User: The target is a DUF3227 domain-containing protein from the TACK group.

Target sequence: MANWGARRGFVEVLRHVFRRFLCSSLGESAGEAVLFFLERDLGRDPFEVLWDDPGAFYSALERIFGAGAKVIMNILTAGVNGECGLNMSPERFIELMRSGSVKEIQSLLRKIAESYKSKEDGTK

Starting nanobody, numbered sequentially along the chain: QVQLVESGGGLVQAGGSLRLSCAASGFTFSDRTMYWYRQAPGKEREWVAAISTGGSVKEYADSVKGRFTISRDNAKNTVYLQMNSLKPEDTAVYYCYVRLYRPYWGQGTQVTVSA

This is the structural model for those sequences.
């Protein structure tokens, strides 16, 4: 119960941040297309899926984009590393998602959202 | 509080045009895919069109492809449906829709196309 409000807040920030990672790397059209087709395939908000079931998120990327899923994960991992000052490999991020390490993924996602909000508040 | 408010519906003769608008509030509009659905009397609600966050990807139901155009203005938090070459079969209540943590629907706007 206490996590629903916090979850909603984190998911909203993650959508914004990850959209920026994709669009800045791929261009606006391609970044938008990734998220558009991911939402269509999942039938719901991809970033809620990422929070609830990271394995399903990664599986959808593979289903839609094939080998391109790795390119997308490279982009997302680079963005996470830059945002949080980490040095995680894309292979490690993929493994966390595929293994269903939900709590570990949620801890990482929370850190990303908090880091972004801290920087956004500072620029105001 | 999420709100979707449709407008622009009305009575039009077959072959005519209408432009629907949906004003959105209570969420980050520019981060969300927006959808139009419609429901004819006695029928199930059906998908009509979808538009990506920046408008670069658009999809349409086969029944409206080539006649309807979805667009958006992120500065005005508004999604549009331009409906051309209208047919009596297009008569329905048209709904704006967004998928957030749960589905949100507008109140709908009636479109009636007379022969």
């Amino acid at each position: 119960m206490a996590n629903w409000g916090a979850r909603r807040g984190f998911v909203e920030v993650l959508r914004h941040v990850f959209r920026r990672f994709l669009c800045s790397s791929l261009g606006e059209s391609a970044g938008e297309a990734v998220l558009f087709f991911l939402e269509r395939d999942l039938g719901r908000d991809p970033f809620e899926v990422l929070w609830d079931d990271p394995g399903a998120f990664y599986s959808a990327l593979e289903r839609i984009f094939g080998a391109g899923a790795k390119v997308i994960m490279n982009i997302l991992t680079a963005g996470v590393n830059g945002e949080c000052g980490l040095n995680m490999s894309p292979e490690r991020f993929i493994e966390l998602m595929r293994s269903g390490s939900v709590k570990e993924i949620q801890s990482l996602l929370r850190k990303i959202a908090e880091s972004y909000k801290s920087k956004e508040d500072g620029t105001k | 509080q999420v709100q979707l408010v449709e407008s622009g519906g009305g009575l039009v003769q077959a072959g005519g045009s209408l432009r629907l608008s949906c004003a959105a509030s209570g969420f980050t509009f520019s981060d969300r895919t927006m959808y139009w659905y419609r429901q004819a009397p006695g029928k199930e609600r059906e998908w009509v069109a979808a538009i990506s966050t920046g408008g670069s990807v658009k999809e349409y139901a086969d029944s409206v492809k080539g006649r309807f155009t979805i667009s958006r203005d992120n500065a005005k938090n508004t999604v549009y449906l331009q409906m051309n070459s209208l047919k009596p079969e297009d008569t329905a209540v048209y709904y704006c829709y967004v998928r957030l943590y749960r589905p949100y629907w507008g109140q709908g706007t009636q479109v009636t196309v007379s022969a």

The structures and outcomes here all come from computation, and no affinity is measured.

In the first round, is G54A predicted to be harmful or helpful? The binder's G54, in CDR2, hydrogen-bonds through its backbone to the target's E32.

Model: Neither, apparently. A54 keeps that bond, which needs no particular side chain, and there seems to be room for a methyl group. The starting sequence remains the working design.

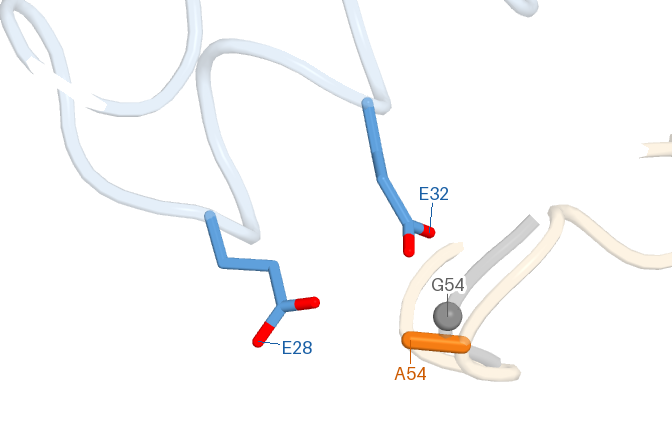
G54A beside the target's E28 and E32, with the old side chain gray, the new one orange and target residues blue. The close-ups each come from a single predicted structure, whose polar contacts are dashed; the description keeps to bonds found in a majority of the models.

User: The binder's S52, also in CDR2, hydrogen-bonds to the target's E32 and rests against F36. Is predicted binding lower or higher after S52Y?

Model: Far lower, so S52 stays. The variant has no reliable placement on the target. A tyrosine ring probably cannot fit where serine's small hydroxyl reaches E32.

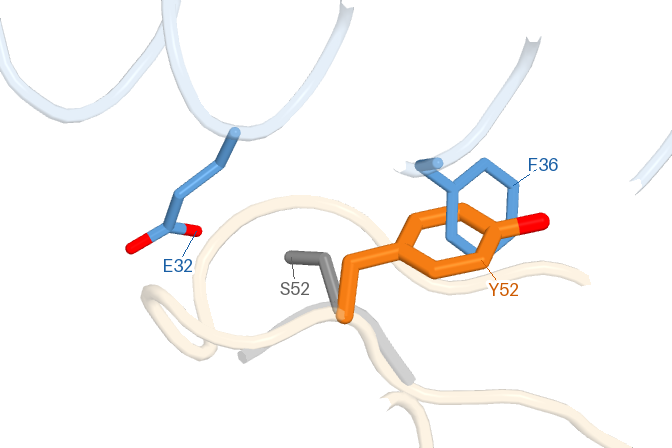
S52Y laid onto the earlier design's pose, with the target's E32 and F36.

User: V57 in CDR2 sits against the target's A33 and F36. After V57R, does predicted binding go down?

Model: Yes, sharply, and the swap is dropped. No dependable complex emerges. Valine suits this nonpolar patch of helix, whereas arginine likely brings too much length and a charge that is costly to bury.

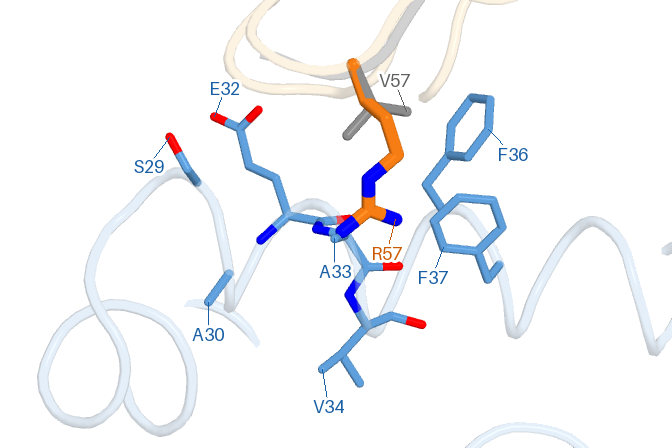
V57R laid onto the earlier design's pose, near the target's A33, F36 and F37.

User: G55 in CDR2 only grazes the target's E32. Would G55R be a stronger or a weaker candidate in the predictions?

Model: Much weaker, it seems, so glycine stays. Despite the opposite charge nearby, the model cannot settle on a binding arrangement. The loop may need glycine's small size or its freedom to adopt unusual backbone angles.

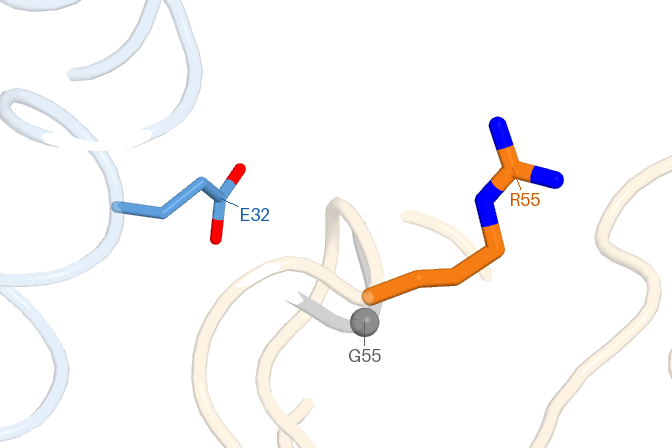
G55R with the target's E32.

User: Y101 in CDR3 leans on the target's R8. Does Y101S push the computed affinity up or down?

Model: Neither direction, it seems. Serine still touches R8, and the binder's D31 gains a hydrogen bond to the target's H16. The aromatic ring appears dispensable, but with no clear gain the working design keeps it.

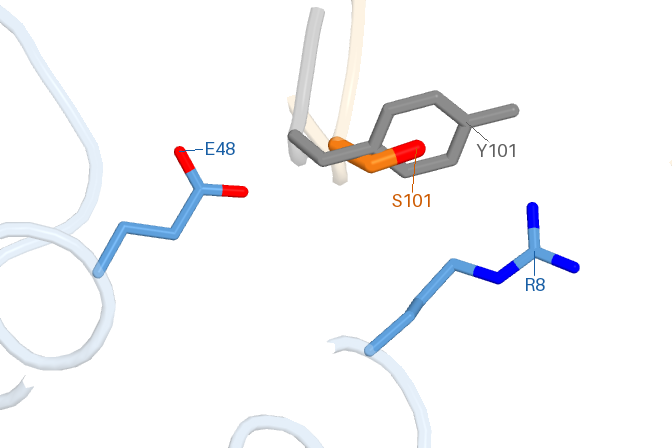
Y101S with the target's R8 and E48.

User: E59 in CDR2 lies against the target's F36 and forms a salt bridge with R40. Is E59Y expected to be harmful or helpful?

Model: Very harmful, apparently, and it is set aside. The position of the binder becomes uncertain. Tyrosine cannot replace the charge pairing with R40, and its ring may crowd F36.

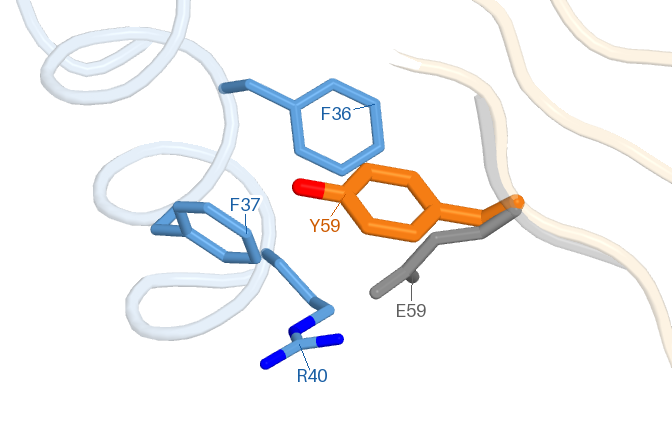
E59Y laid onto the earlier design's pose, with the target's F36, F37 and R40.

User: Back to the binder's S52, which contacts the target's E32 and F36. Is modelled binding lower or higher after S52K?

Model: Much lower, and S52 stays. No convincing complex forms in the prediction. Lysine could in principle pair with E32, but like tyrosine it is probably too large for the space.

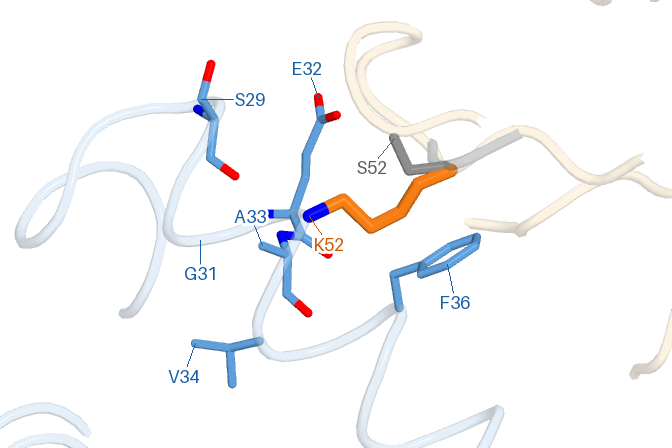
S52K laid onto the earlier design's pose, near the target's E32, A33 and F36.

User: D31 in CDR1 just brushes the target's R15. Does predicted binding fall after D31T?

Model: No, it stays about level. Threonine brushes R15 too, while the binder's R99 loses its contact with the target's G43. Position 31 seems too peripheral for the lost charge to matter much. The working design is unchanged.

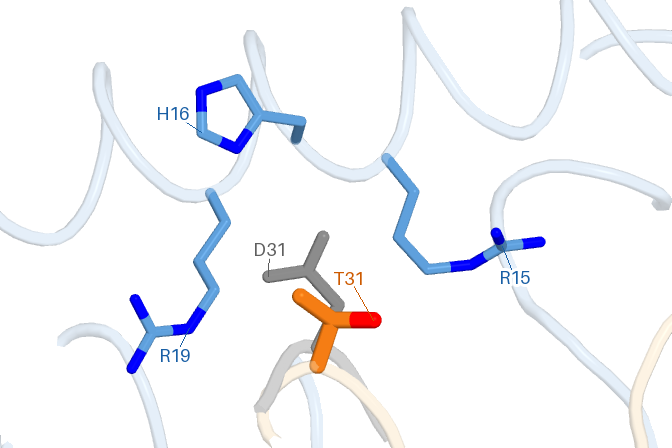
D31T with the target's R15, H16 and R19.

User: Would E59F make a stronger or a weaker predicted binder? It replaces the glutamate that meets the target's F36 and R40.

Model: Far weaker, it seems, so E59 stays. Again the docking is unreliable. Both aromatic replacements remove the salt bridge and add bulk, so either change could be responsible.

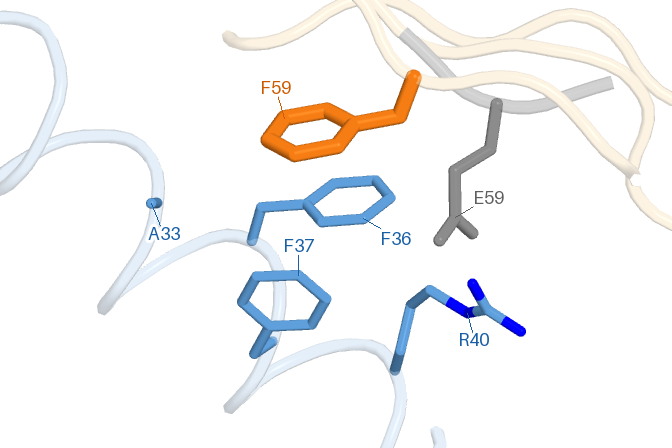
E59F with the target's A33, F36, F37 and R40.

User: Does G55F, at the binder's glycine that lightly touches the target's E32, push the expected affinity up or down?

Model: Down, a long way, and it is discarded. The model finds no trustworthy fit. A charged side chain and an aromatic one both fare badly here, which suggests a problem of space or loop shape.

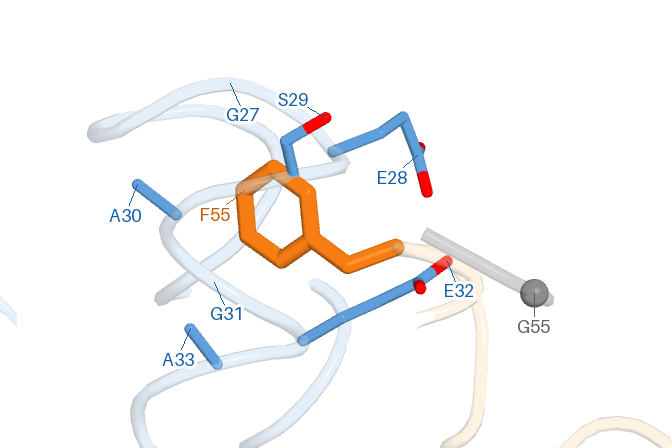
G55F laid onto the earlier design's pose, along the target's G27 to A33.

User: T33 in CDR1 rests on the target's F36 and hydrogen-bonds to E39. Is T33A predicted to be harmful or helpful?

Model: Harmful, apparently, so T33 stays. The variant's placement is uncertain. Alanine lacks the hydroxyl for E39 and offers F36 less surface, and both losses may contribute.

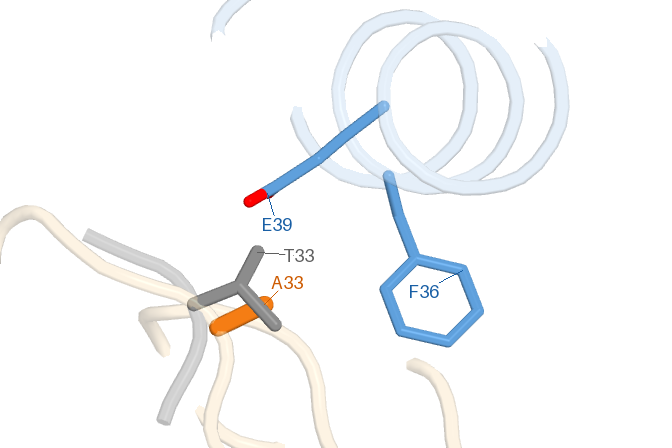
T33A with the target's F36 and E39.

User: S56 in CDR2 touches the target's S29 and hydrogen-bonds to E32, through both side chain and backbone. Is predicted binding lower or higher after S56R?

Model: Far higher, and S56R enters the working design. Arginine keeps the backbone bond to E32, lies along S29 and E32, and adds a hydrogen bond to S29. A long, positive side chain likely suits this acidic stretch of helix. Elsewhere, the binder's R99 leaves the target's G43 and sits near R44.

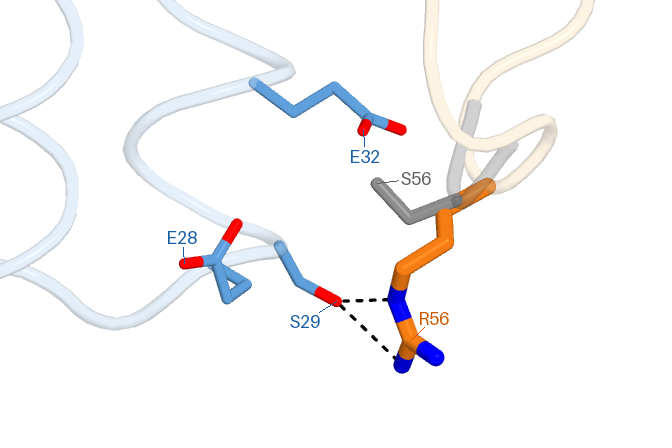
S56R with the target's E28, S29 and E32.

User: That leaves R99, in CDR3, close to a like charge on the target's R44. After R99N, does predicted binding go down?

Model: No, it goes up instead, and R99N joins S56R in the working design. Asparagine only skims the target's G43, R44 and D45, so the gain plausibly comes from relieving repulsion. The binder's R32 also comes to rest against the target's R15.

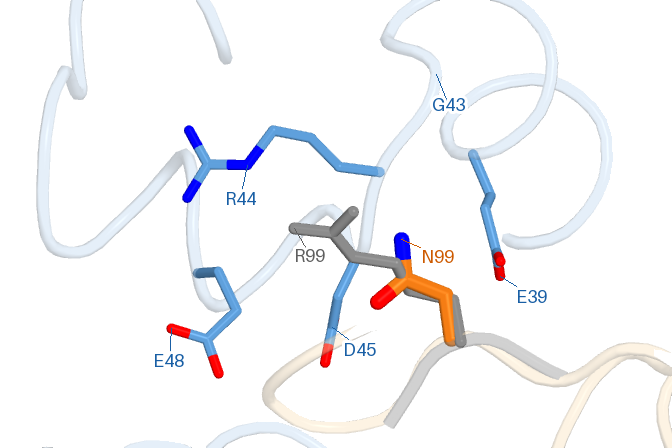
R99N with the target's E39, G43, R44, D45 and E48.

User: The binder's S52 now nestles against the target's E32 and F36, still hydrogen-bonded to E32. Would S52T be a stronger or a weaker candidate in the model?

Model: Much weaker, it seems, and serine stays. No reliable binding geometry appears, although threonine keeps a hydroxyl. Even an extra methyl seems too much, which fits the results for tyrosine and lysine.

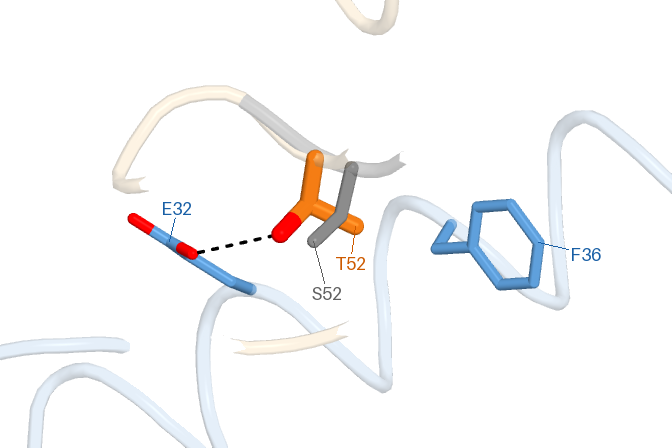
S52T with the target's E32 and F36.

User: Does Y101D, replacing the binder's ring against the target's R8, push the computed affinity up or down?

Model: Neither direction, it seems, so Y101 remains. Aspartate leaves R8 and only grazes the target's E48. The binder's G55 gains a backbone hydrogen bond to the target's E32, while the binder's R32 loses a salt bridge with the target's E12. As with serine, little appears to depend on this side chain.

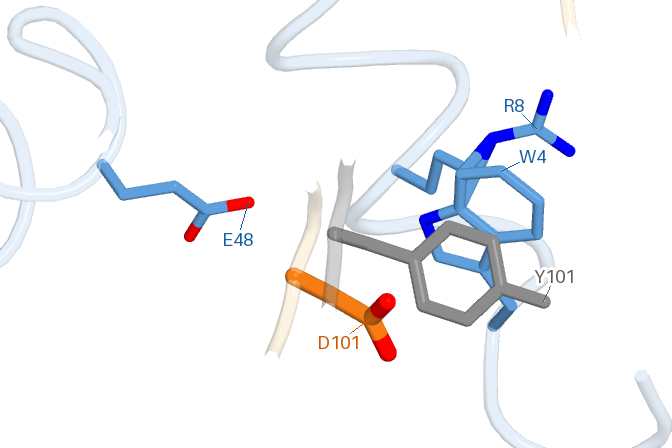
Y101D with the target's W4, R8 and E48.

User: Y35 in CDR1 presses against the target's E39 and hydrogen-bonds to it. Is Y35E expected to be harmful or helpful?

Model: Harmful, apparently, and it is not kept. Glutamate forms a salt bridge with the target's R40, which the binder's A50 now touches too, but the contacts with E39 are gone. The binder's R32 also slips off the target's R15. The new pairing probably cannot make up for replacing a hydrogen-bond donor with a negative charge near E39.

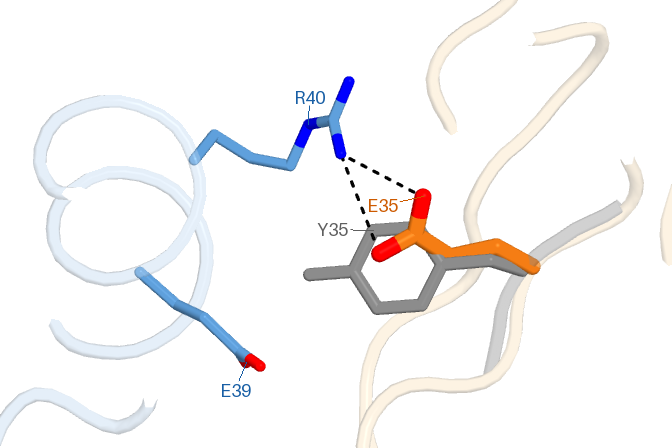
Y35E with the target's E39 and R40.

User: The binder's G54 still bonds through its backbone to the target's E32. Is predicted binding lower or higher after G54V?

Model: Far lower, so G54 stays. Valine keeps that bond and the binder's T53 gains a backbone bond to E32, but R56 loses its own. These shifts hardly explain so large a drop. Since alanine is tolerated, the bulkier, branched valine may be straining the loop.

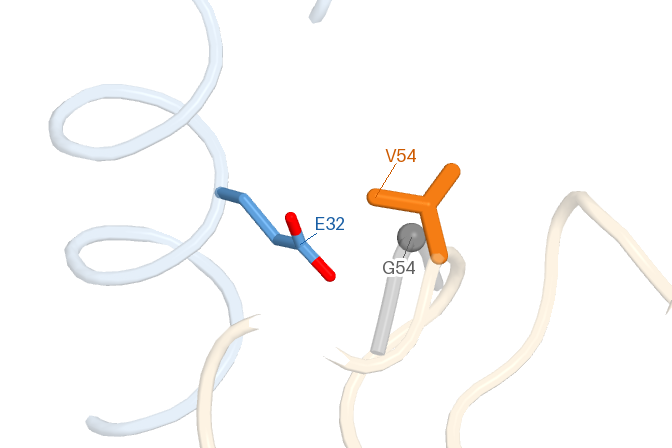
G54V with the target's E32.

User: The binder's N99 makes only faint contact with the target's G43, R44 and D45. Does modelled binding fall after N99D?

Model: No, it rises, and N99D goes into the working design. Aspartate settles against R44 and hydrogen-bonds to the backbone of D45, though it also lies near the target's negative E39. The progression from arginine to asparagine to aspartate suggests that the neighboring R44 favors a negative partner.

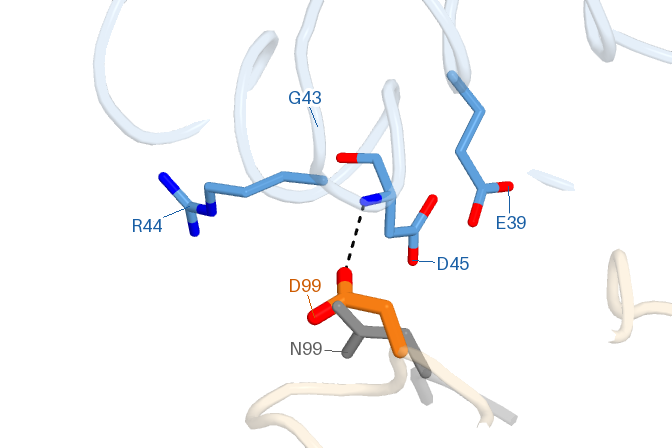
N99D with the target's E39, G43, R44 and D45.

User: Which design comes out best overall?

Model: It carries S56R and R99D relative to the start, has a confidently modelled interface, and is predicted to bind far better.

Final sequence: QVQLVESGGGLVQAGGSLRLSCAASGFTFSDRTMYWYRQAPGKEREWVAAISTGGRVKEYADSVKGRFTISRDNAKNTVYLQMNSLKPEDTAVYYCYVDLYRPYWGQGTQVTVSA

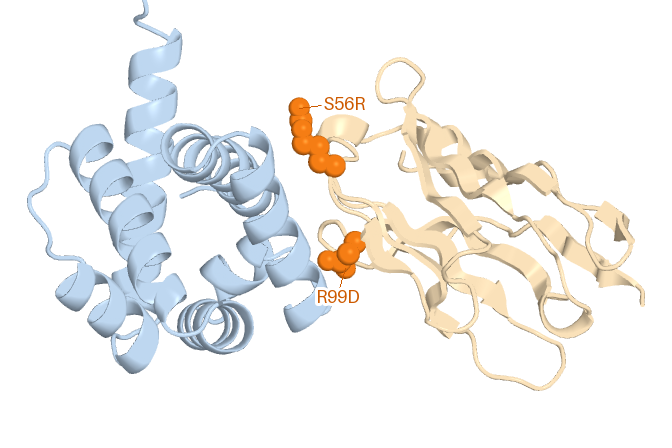
The whole final complex, with the target pale blue, the binder pale orange and the side chains that differ from the start as orange spheres.

User: What does this target want from a binder?

Model: The predictions favor a close fit along the target's helix from E28 to R40, mostly through CDR2. Around the target's E32, they favor serine at binder position 52, glycine or alanine at 54, and glycine at 55. Arginine at 56 brings the largest gain, and in the final model it reaches along the target's E28 and S29 and forms a salt bridge with E32.

The target's A33, F36 and F37 suit a compact nonpolar residue like the binder's V57. Its E39 favors the hydroxyls of the binder's T33 and Y35, its R40 pairs with the binder's E59, and its R44 and D45 loop favors aspartate at 99. Binder positions 31 and 101 tolerate the swaps tried without gaining from them.

The predictions argue against enlarging S52, bulky side chains at 54 or 55, arginine at 57 or 99, aromatic rings at 59, and giving up the hydrogen bonds to the target's E39. A nearby opposite charge seems to help only where the side chain has room and the existing contacts largely survive.